The starting design is an antibody Fv whose heavy and light chains sit across a strand, a loop and a helix of a general stress protein from Bacteroidota. All structures and binding changes here are computed, and none has been measured in the lab.

Target: MFHIMKTSEDLQAALDASQEKPIVIFKHSATCPFSAAAQIEVAHAKHDLDVYGIVLQYTPDLKMEIAEKLDVEHQSPQAITVYKGKAVNHYWRGDIQERTLKNEVKELTEA

Starting design: VH: QVQLVQSGGGVVQPGRSLKLSCLASGYTKNFIWMNWVKQRPGRGLEWIGRILFNIAFLHYNQDFKDRFTISRDKSKNTLYLQMNSLRPEDTAVYYCARASSPYLYDWGQGTLVTVSS VL: DIQMTQSPSTLSASVGDRVTITCKASENNYDRVSWYQQKPGKAPKLLIYGEFESLTGVPSRFSGSGSGTDFTLTISSLQPDDFATYYCGQYEHKKWTFGQGTKVEVK

Folding the sequences together gives this model.
Amino acid sequence: MFHIMKTSEDLQAALDASQEKPIVIFKHSATCPFSAAAQIEVAHAKHDLDVYGIVLQYTPDLKMEIAEKLDVEHQSPQAITVYKGKAVNHYWRGDIQERTLKNEVKELTEA
Amino acid sequence: QVQLVQSGGGVVQPGRSLKLSCLASGYTKNFIWMNWVKQRPGRGLEWIGRILFNIAFLHYNQDFKDRFTISRDKSKNTLYLQMNSLRPEDTAVYYCARASSPYLYDWGQGTLVTVSS
Amino acid sequence: DIQMTQSPSTLSASVGDRVTITCKASENNYDRVSWYQQKPGKAPKLLIYGEFESLTGVPSRFSGSGSGTDFTLTISSLQPDDFATYYCGQYEHKKWTFGQGTKVEVK
């Protein structure tokens, strides 16, 4: 499932959803080749994961709010795994991979 | 810059227990997997396990999980390694290490544990 | 578990030499390898991570390369400060694994 975030309320809904199960926040840059490659990975991952995305060119305030609330240094592109309202890991450029995101969510939901 | 300061090592007899500490000081990021790594004298690195500091979620190397327990105290910003039923082959330097993403960014100075009669 | 096989175990070199250390993963880890330097009595220190990015403060003579299962750490011109033991490491399947180490010694 893929959700576009535009507002602080959208971000809060993502953090609330993370209380039940891990979610992925994805920061996409519309003009960056690394972000285009990452977007393909995320497009495959969204079939099994809940992904909450922003496009950095359209939501500059939200990118800063994400960094502040999760205490994660901003990067472009960036994927952040979130569980129980806390960042678990974050990934930059080529580290943003479908298999990594799916495996990490599985690892957090298995005892 | 995060600094990891270790304590709690020493010389112990086989069969005894020891608890190692790793204090995180300085600025700390929320996405913290804290790891324990063992290095026997003249040998390579062997991962013991990790804890997600904020929610106490744990992963262990199967070789260690029966005798070693990882825990933390959020109020003291401290990671622990409880080692039970110690054996001579547990003689090693033990490192704590912070991971964000799958890389070990910061390492403590190491704590020597010696298990001998 | 992904096994990391590092070679050589020991390497004798002189200042100015080009040094190459290899690390082979037992299965594809999708280019996710990191390289660590360790001097006697000191903790390991991260050098190379991600898509072969150097950590801030790492001299430009250190570089990483590779893909699939084969990875290389290169020191383009060995300096006195570079005599140390080097480890590759990776995380997959709920486990960190490391190469056995390569000790770079004075020839």

Numbering runs sequentially along each chain, and residues not labelled heavy or light belong to the target. Heavy F31, W33 and L52 gather around V88 on the strand, with heavy F31 also reaching the neighbouring D71 loop. Heavy Y103 and light R32 meet D95 in the loop after the strand. On the helix, heavy R50 forms a salt bridge with E107, and light E92 with R99.

Trial 1 makes heavy N30→Q and light R32→G. Heavy N30 only grazes the D71 loop and the strand, while light R32 pairs with D95 and hydrogen-bonds to Q97 and T100. Predicted affinity falls sharply, and the model cannot place the antibody reliably. Glycine has no side chain to sustain that polar network, a likely cost, though the heavy edit may contribute.

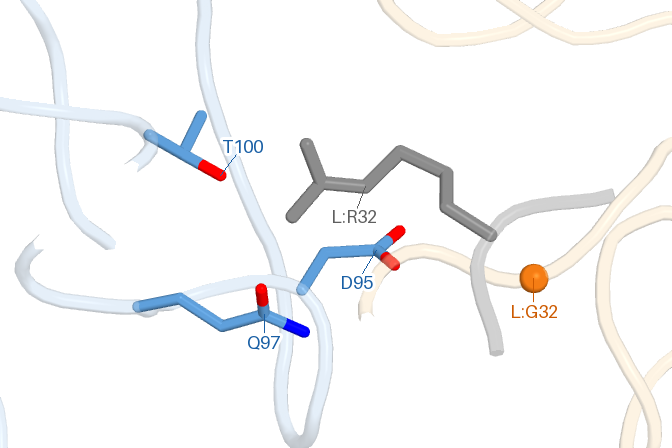
Light R32→G laid onto the earlier pose near D95, Q97 and T100, with the old side chain gray, the new residue orange and the target blue. Dashes in these pictures mark polar contacts in a single prediction; some don't hold up in repeat predictions, and the text doesn't count them.

Trial 2 combines heavy F57→L, at a ring lying against E107 and L108, with light Y91→R, at a hydrogen-bond partner of E107. Predicted affinity holds about level, so neither edit is kept. The leucine retains L108 and the arginine forms a salt bridge with E107, but hydrogen bonds to H90 and Q97 disappear elsewhere. Gains and losses may simply cancel.

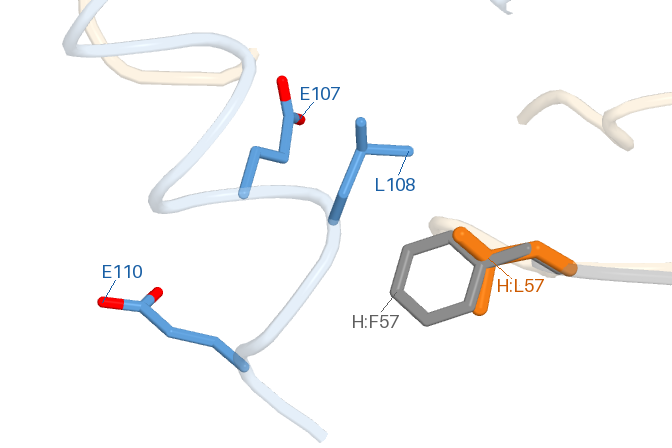
Heavy F57→L beside E107, L108 and E110.

In trial 3 the edits are heavy N30→D, L52→W and Y103→L. The asparagine is peripheral, heavy L52 rests on V88, and heavy Y103 lies against D95 and hydrogen-bonds to it. The variant comes out far behind in the prediction, with no dependable pose. Aspartate could repel D71, tryptophan could crowd V88, and leucine cannot hydrogen-bond to D95 through its side chain.

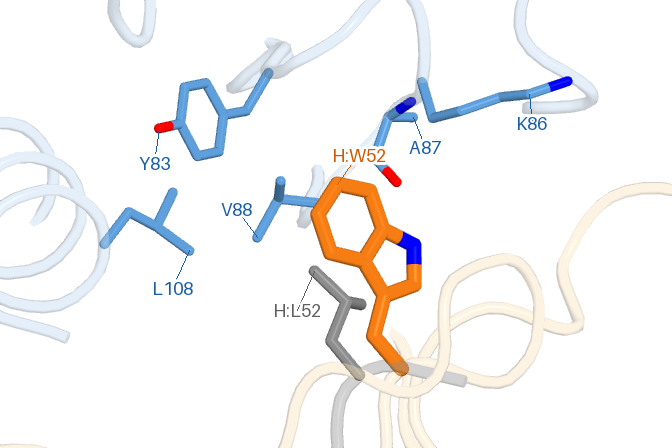
Heavy L52→W among Y83, K86, A87, V88 and L108.

Trial 4 changes two tyrosines, light Y30→Q and Y91→H. The first leans on R99 and bonds to Q97 through its backbone; the second bonds to E107. Predicted affinity drops steeply and the docking becomes uncertain. Glutamine may cover R99 less well, and histidine may be too short to reach E107.

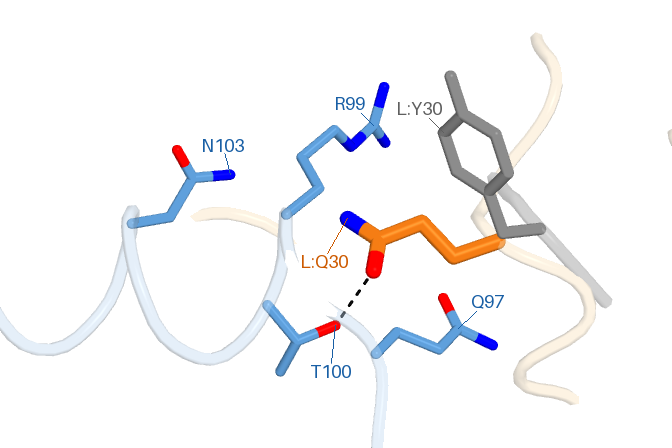
Light Y30→Q near Q97, R99, T100 and N103.

Trial 5 brings heavy Y27→F, heavy F31→D and light Y30→I. Heavy Y27 has no steady contact, heavy F31 spans D71, V72, A87, V88 and H90, and light Y30 covers R99. This design lands far behind in the prediction, without a settled pose. One suspect is the aspartate, which puts a negative charge on a partly hydrophobic patch beside D71.

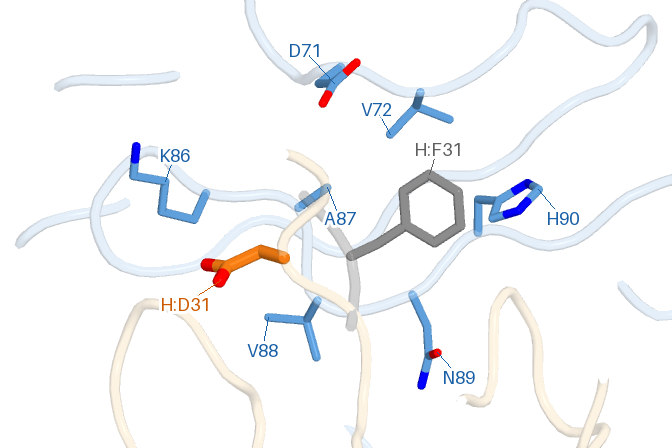
Heavy F31→D laid onto the earlier pose by D71, V72 and the strand from K86 to H90.

Trial 6 pairs heavy T28→P, at a residue just brushing D71, with light K94→D, at one that contacts E107 and forms a salt bridge with E110. Predicted affinity falls a long way, and no trustworthy complex emerges. Reversing the charge beside two glutamates is probably unfavourable, and proline may also distort the heavy loop.

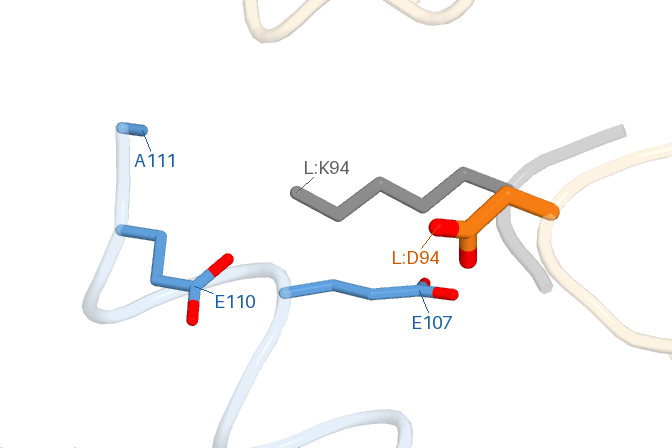
Light K94→D next to E107, E110 and A111.

With heavy Y103→V and light Y91→L, trial 7 replaces the tyrosines that hydrogen-bond to D95 and E107, respectively. The result is a large fall in predicted affinity and an unresolved binding mode. Both carboxylates would lose a donor and face a hydrocarbon instead, a plausible penalty.

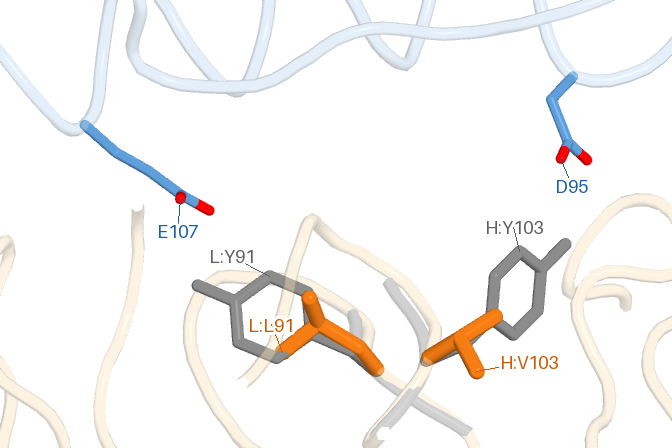
Heavy Y103→V and light Y91→L laid onto the earlier pose, with D95 and E107.

Trial 8 makes heavy K29→R, light Y30→F and light R32→A, at residues touching D71, R99 and the D95 loop, respectively. Predicted affinity is much lower, and the antibody's position is again unclear. The first two edits are conservative, so suspicion falls on alanine, which, like glycine, offers D95 and T100 no polar side chain.

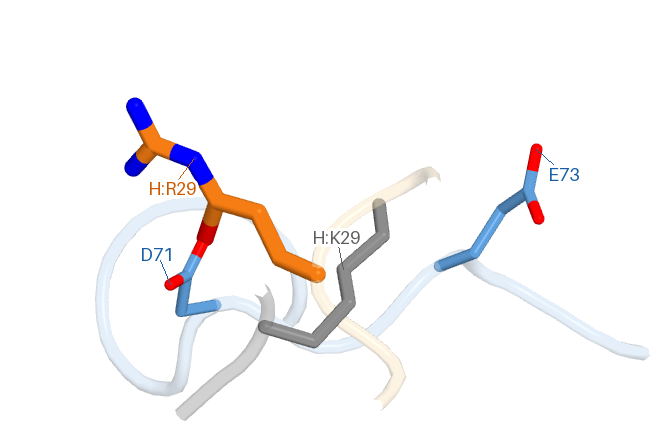
Heavy K29→R alongside D71 and E73.

Trial 9 edits heavy N30→S and I32→L, where the asparagine skims the target and the isoleucine makes no lasting contact. Predicted affinity rises greatly, making this the best design so far. Heavy S30 forms a backbone-to-backbone hydrogen bond with D71, heavy L32 settles against A87 and N89, and heavy K29 gains V72, although heavy F31 lets go of A87. A smaller residue and a differently branched one seem to let this loop sit closer, but their shares cannot be separated.

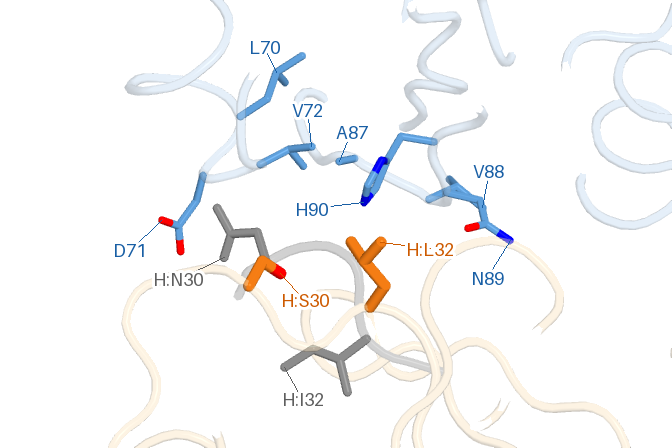
Heavy N30→S and I32→L with L70 to V72 and A87 to H90.

Trial 10 introduces heavy Y103→D and light G50→D. The tyrosine hydrogen-bonds to D95, which the glycine only just reaches. Against the best design so far, predicted affinity plunges and no pose is convincing. Two new carboxylates beside D95 probably repel it.

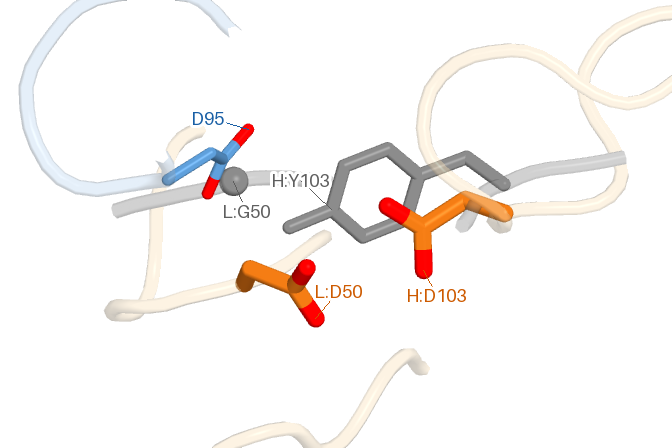
Light G50→D and heavy Y103→D around D95.

Trial 11 tries heavy L32→Y, at the contact with A87 and N89, and heavy S100→N, at a hydrogen bond to H90. The pair comes out far behind in the prediction. Asparagine keeps the H90 bond, but tyrosine finds no steady contact, and both the heavy S30 backbone bond to D71 and the heavy K29 contact with V72 vanish. The ring may be too bulky for the space leucine fills, pushing the loop away.

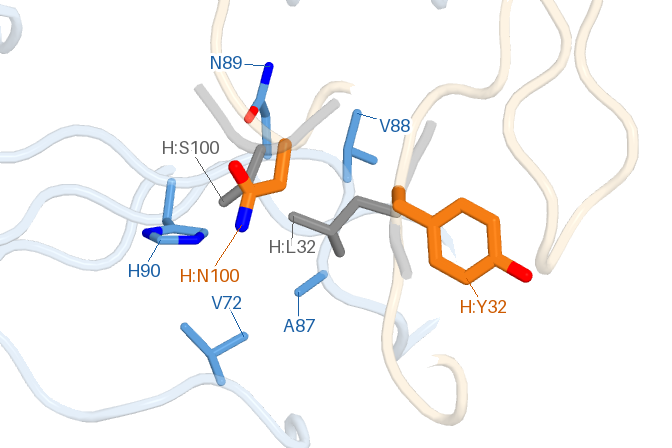
Heavy L32→Y and S100→N facing V72 and A87 to H90.

In trial 12, heavy S101→G alters a residue whose backbone bonds to N89, and heavy P102→R replaces a proline resting on Y91. The design comes out ahead in the prediction and becomes the best design so far. Glycine preserves the N89 bond, while arginine touches T100 but lies near the like-charged R99. Light R32 shifts toward G94, losing its hydrogen bonds to T100 and the D95 backbone. These contacts do not readily explain the gain; a more flexible heavy loop might fit better.

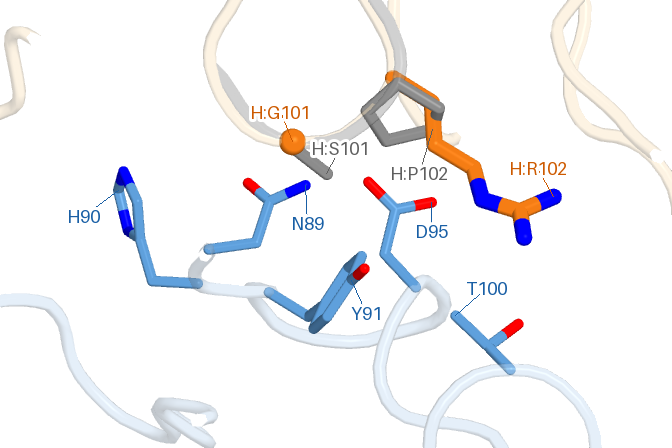
Heavy S101→G and P102→R with N89, H90, Y91, D95 and T100.

Trial 13 combines heavy S100→E, light D31→N and light R32→Q. The serine bonds to H90, the aspartate has no steady partner, and the arginine now contacts G94 and pairs with D95. Predicted affinity rises, and all three edits join the best design so far. Heavy E100 keeps the H90 bond, light N31 stays out of contact, and light Q32 hydrogen-bonds to D95, R99 and T100. Heavy H59 and light Y91 also add contacts with E107. The salt bridge is evidently dispensable in this setting, perhaps because a neutral amide can both donate and accept hydrogen bonds between acidic and basic neighbours.

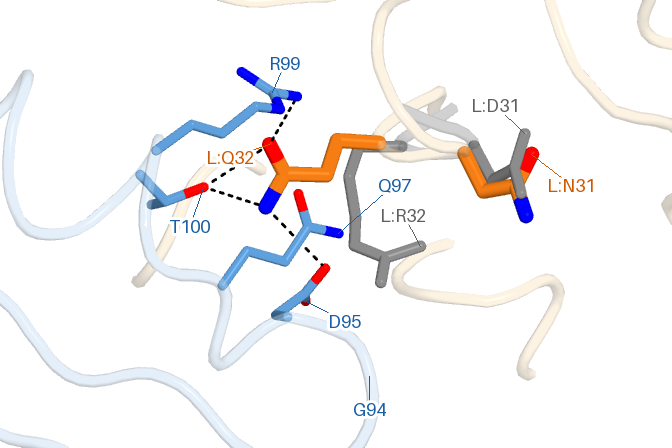
Light R32→Q and D31→N near G94, D95, Q97, R99 and T100.

Trial 14 makes heavy K29→R, at a lysine lying along D71 to E73, and heavy G101→I, at the backbone bond to N89. Predicted affinity falls. Yet arginine adds a salt bridge to D71, and isoleucine keeps the N89 bond while touching Y91, W92 and D95. Heavy R102 also moves back toward R99, and light E51 loses G94, so the branched side chain may gain its contacts by displacing its neighbours.

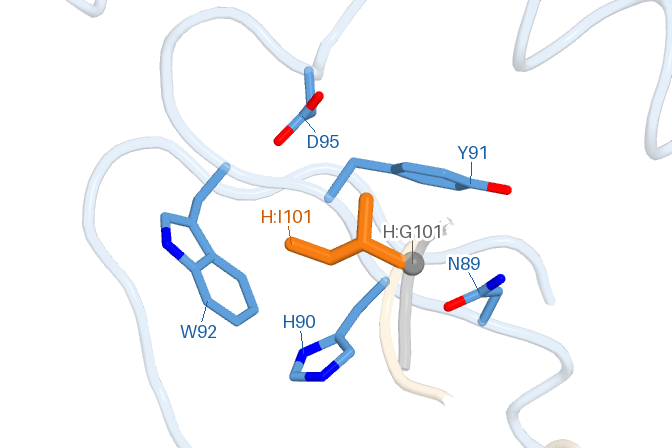
Heavy G101→I beside N89 to W92 and D95.

Trial 15 pairs heavy F57→Y, whose ring now rests on L108 and A111, with light Q32→N, at the amide linking D95, R99 and T100. This variant comes out behind in the prediction. Tyrosine gains a hydrogen bond to the L108 backbone but loses A111, asparagine bonds only to Q97, and the recently added E107 contacts disappear. The shorter amide probably cannot span what glutamine does.

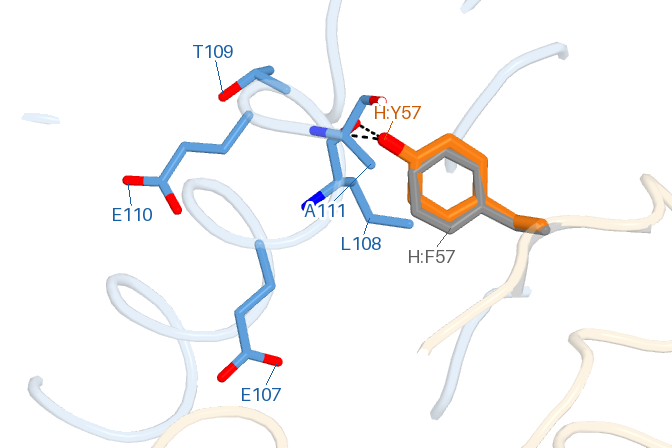
Heavy F57→Y against the stretch from E107 to A111.

The best design overall comes from trial 13, far ahead of the start in predicted affinity and with a confidently modelled interface. It carries heavy N30→S, I32→L, S100→E, S101→G and P102→R, plus light D31→N and R32→Q.

Final design: VH: QVQLVQSGGGVVQPGRSLKLSCLASGYTKSFLWMNWVKQRPGRGLEWIGRILFNIAFLHYNQDFKDRFTISRDKSKNTLYLQMNSLRPEDTAVYYCARAEGRYLYDWGQGTLVTVSS VL: DIQMTQSPSTLSASVGDRVTITCKASENNYNQVSWYQQKPGKAPKLLIYGEFESLTGVPSRFSGSGSGTDFTLTISSLQPDDFATYYCGQYEHKKWTFGQGTKVEVK

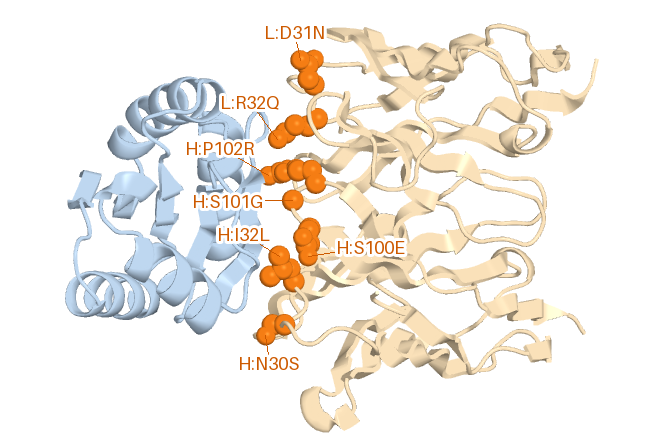
The final complex, with the target pale blue, the binder pale orange and the changed side chains as orange spheres.

No edit was tested alone, so the preferences are inferred from combinations. Along the D71 loop and the strand, the predictions favor a close fit: a small polar residue at heavy 30, leucine at heavy 32, and the retained heavy W33 and L52 on V88. They also favor a hydrogen-bond partner for H90 at heavy 100 and little bulk at heavy 101, whose backbone meets N89.

Around D95, R99 and T100, they favor tyrosines at heavy 103 and light 30, and a long polar side chain at light 32, with glutamine in the best combination. At the end of the helix, E107 is served by heavy R50, light K94 and a long donor at light 91, while L108 takes a hydrophobic residue at heavy 57. The changes to avoid, on these predictions, are new acids facing D71, D95 or E107, stripping those carboxylates of their donors, shortening light 32 below glutamine, and adding bulk where the heavy loops already lie close to the strand.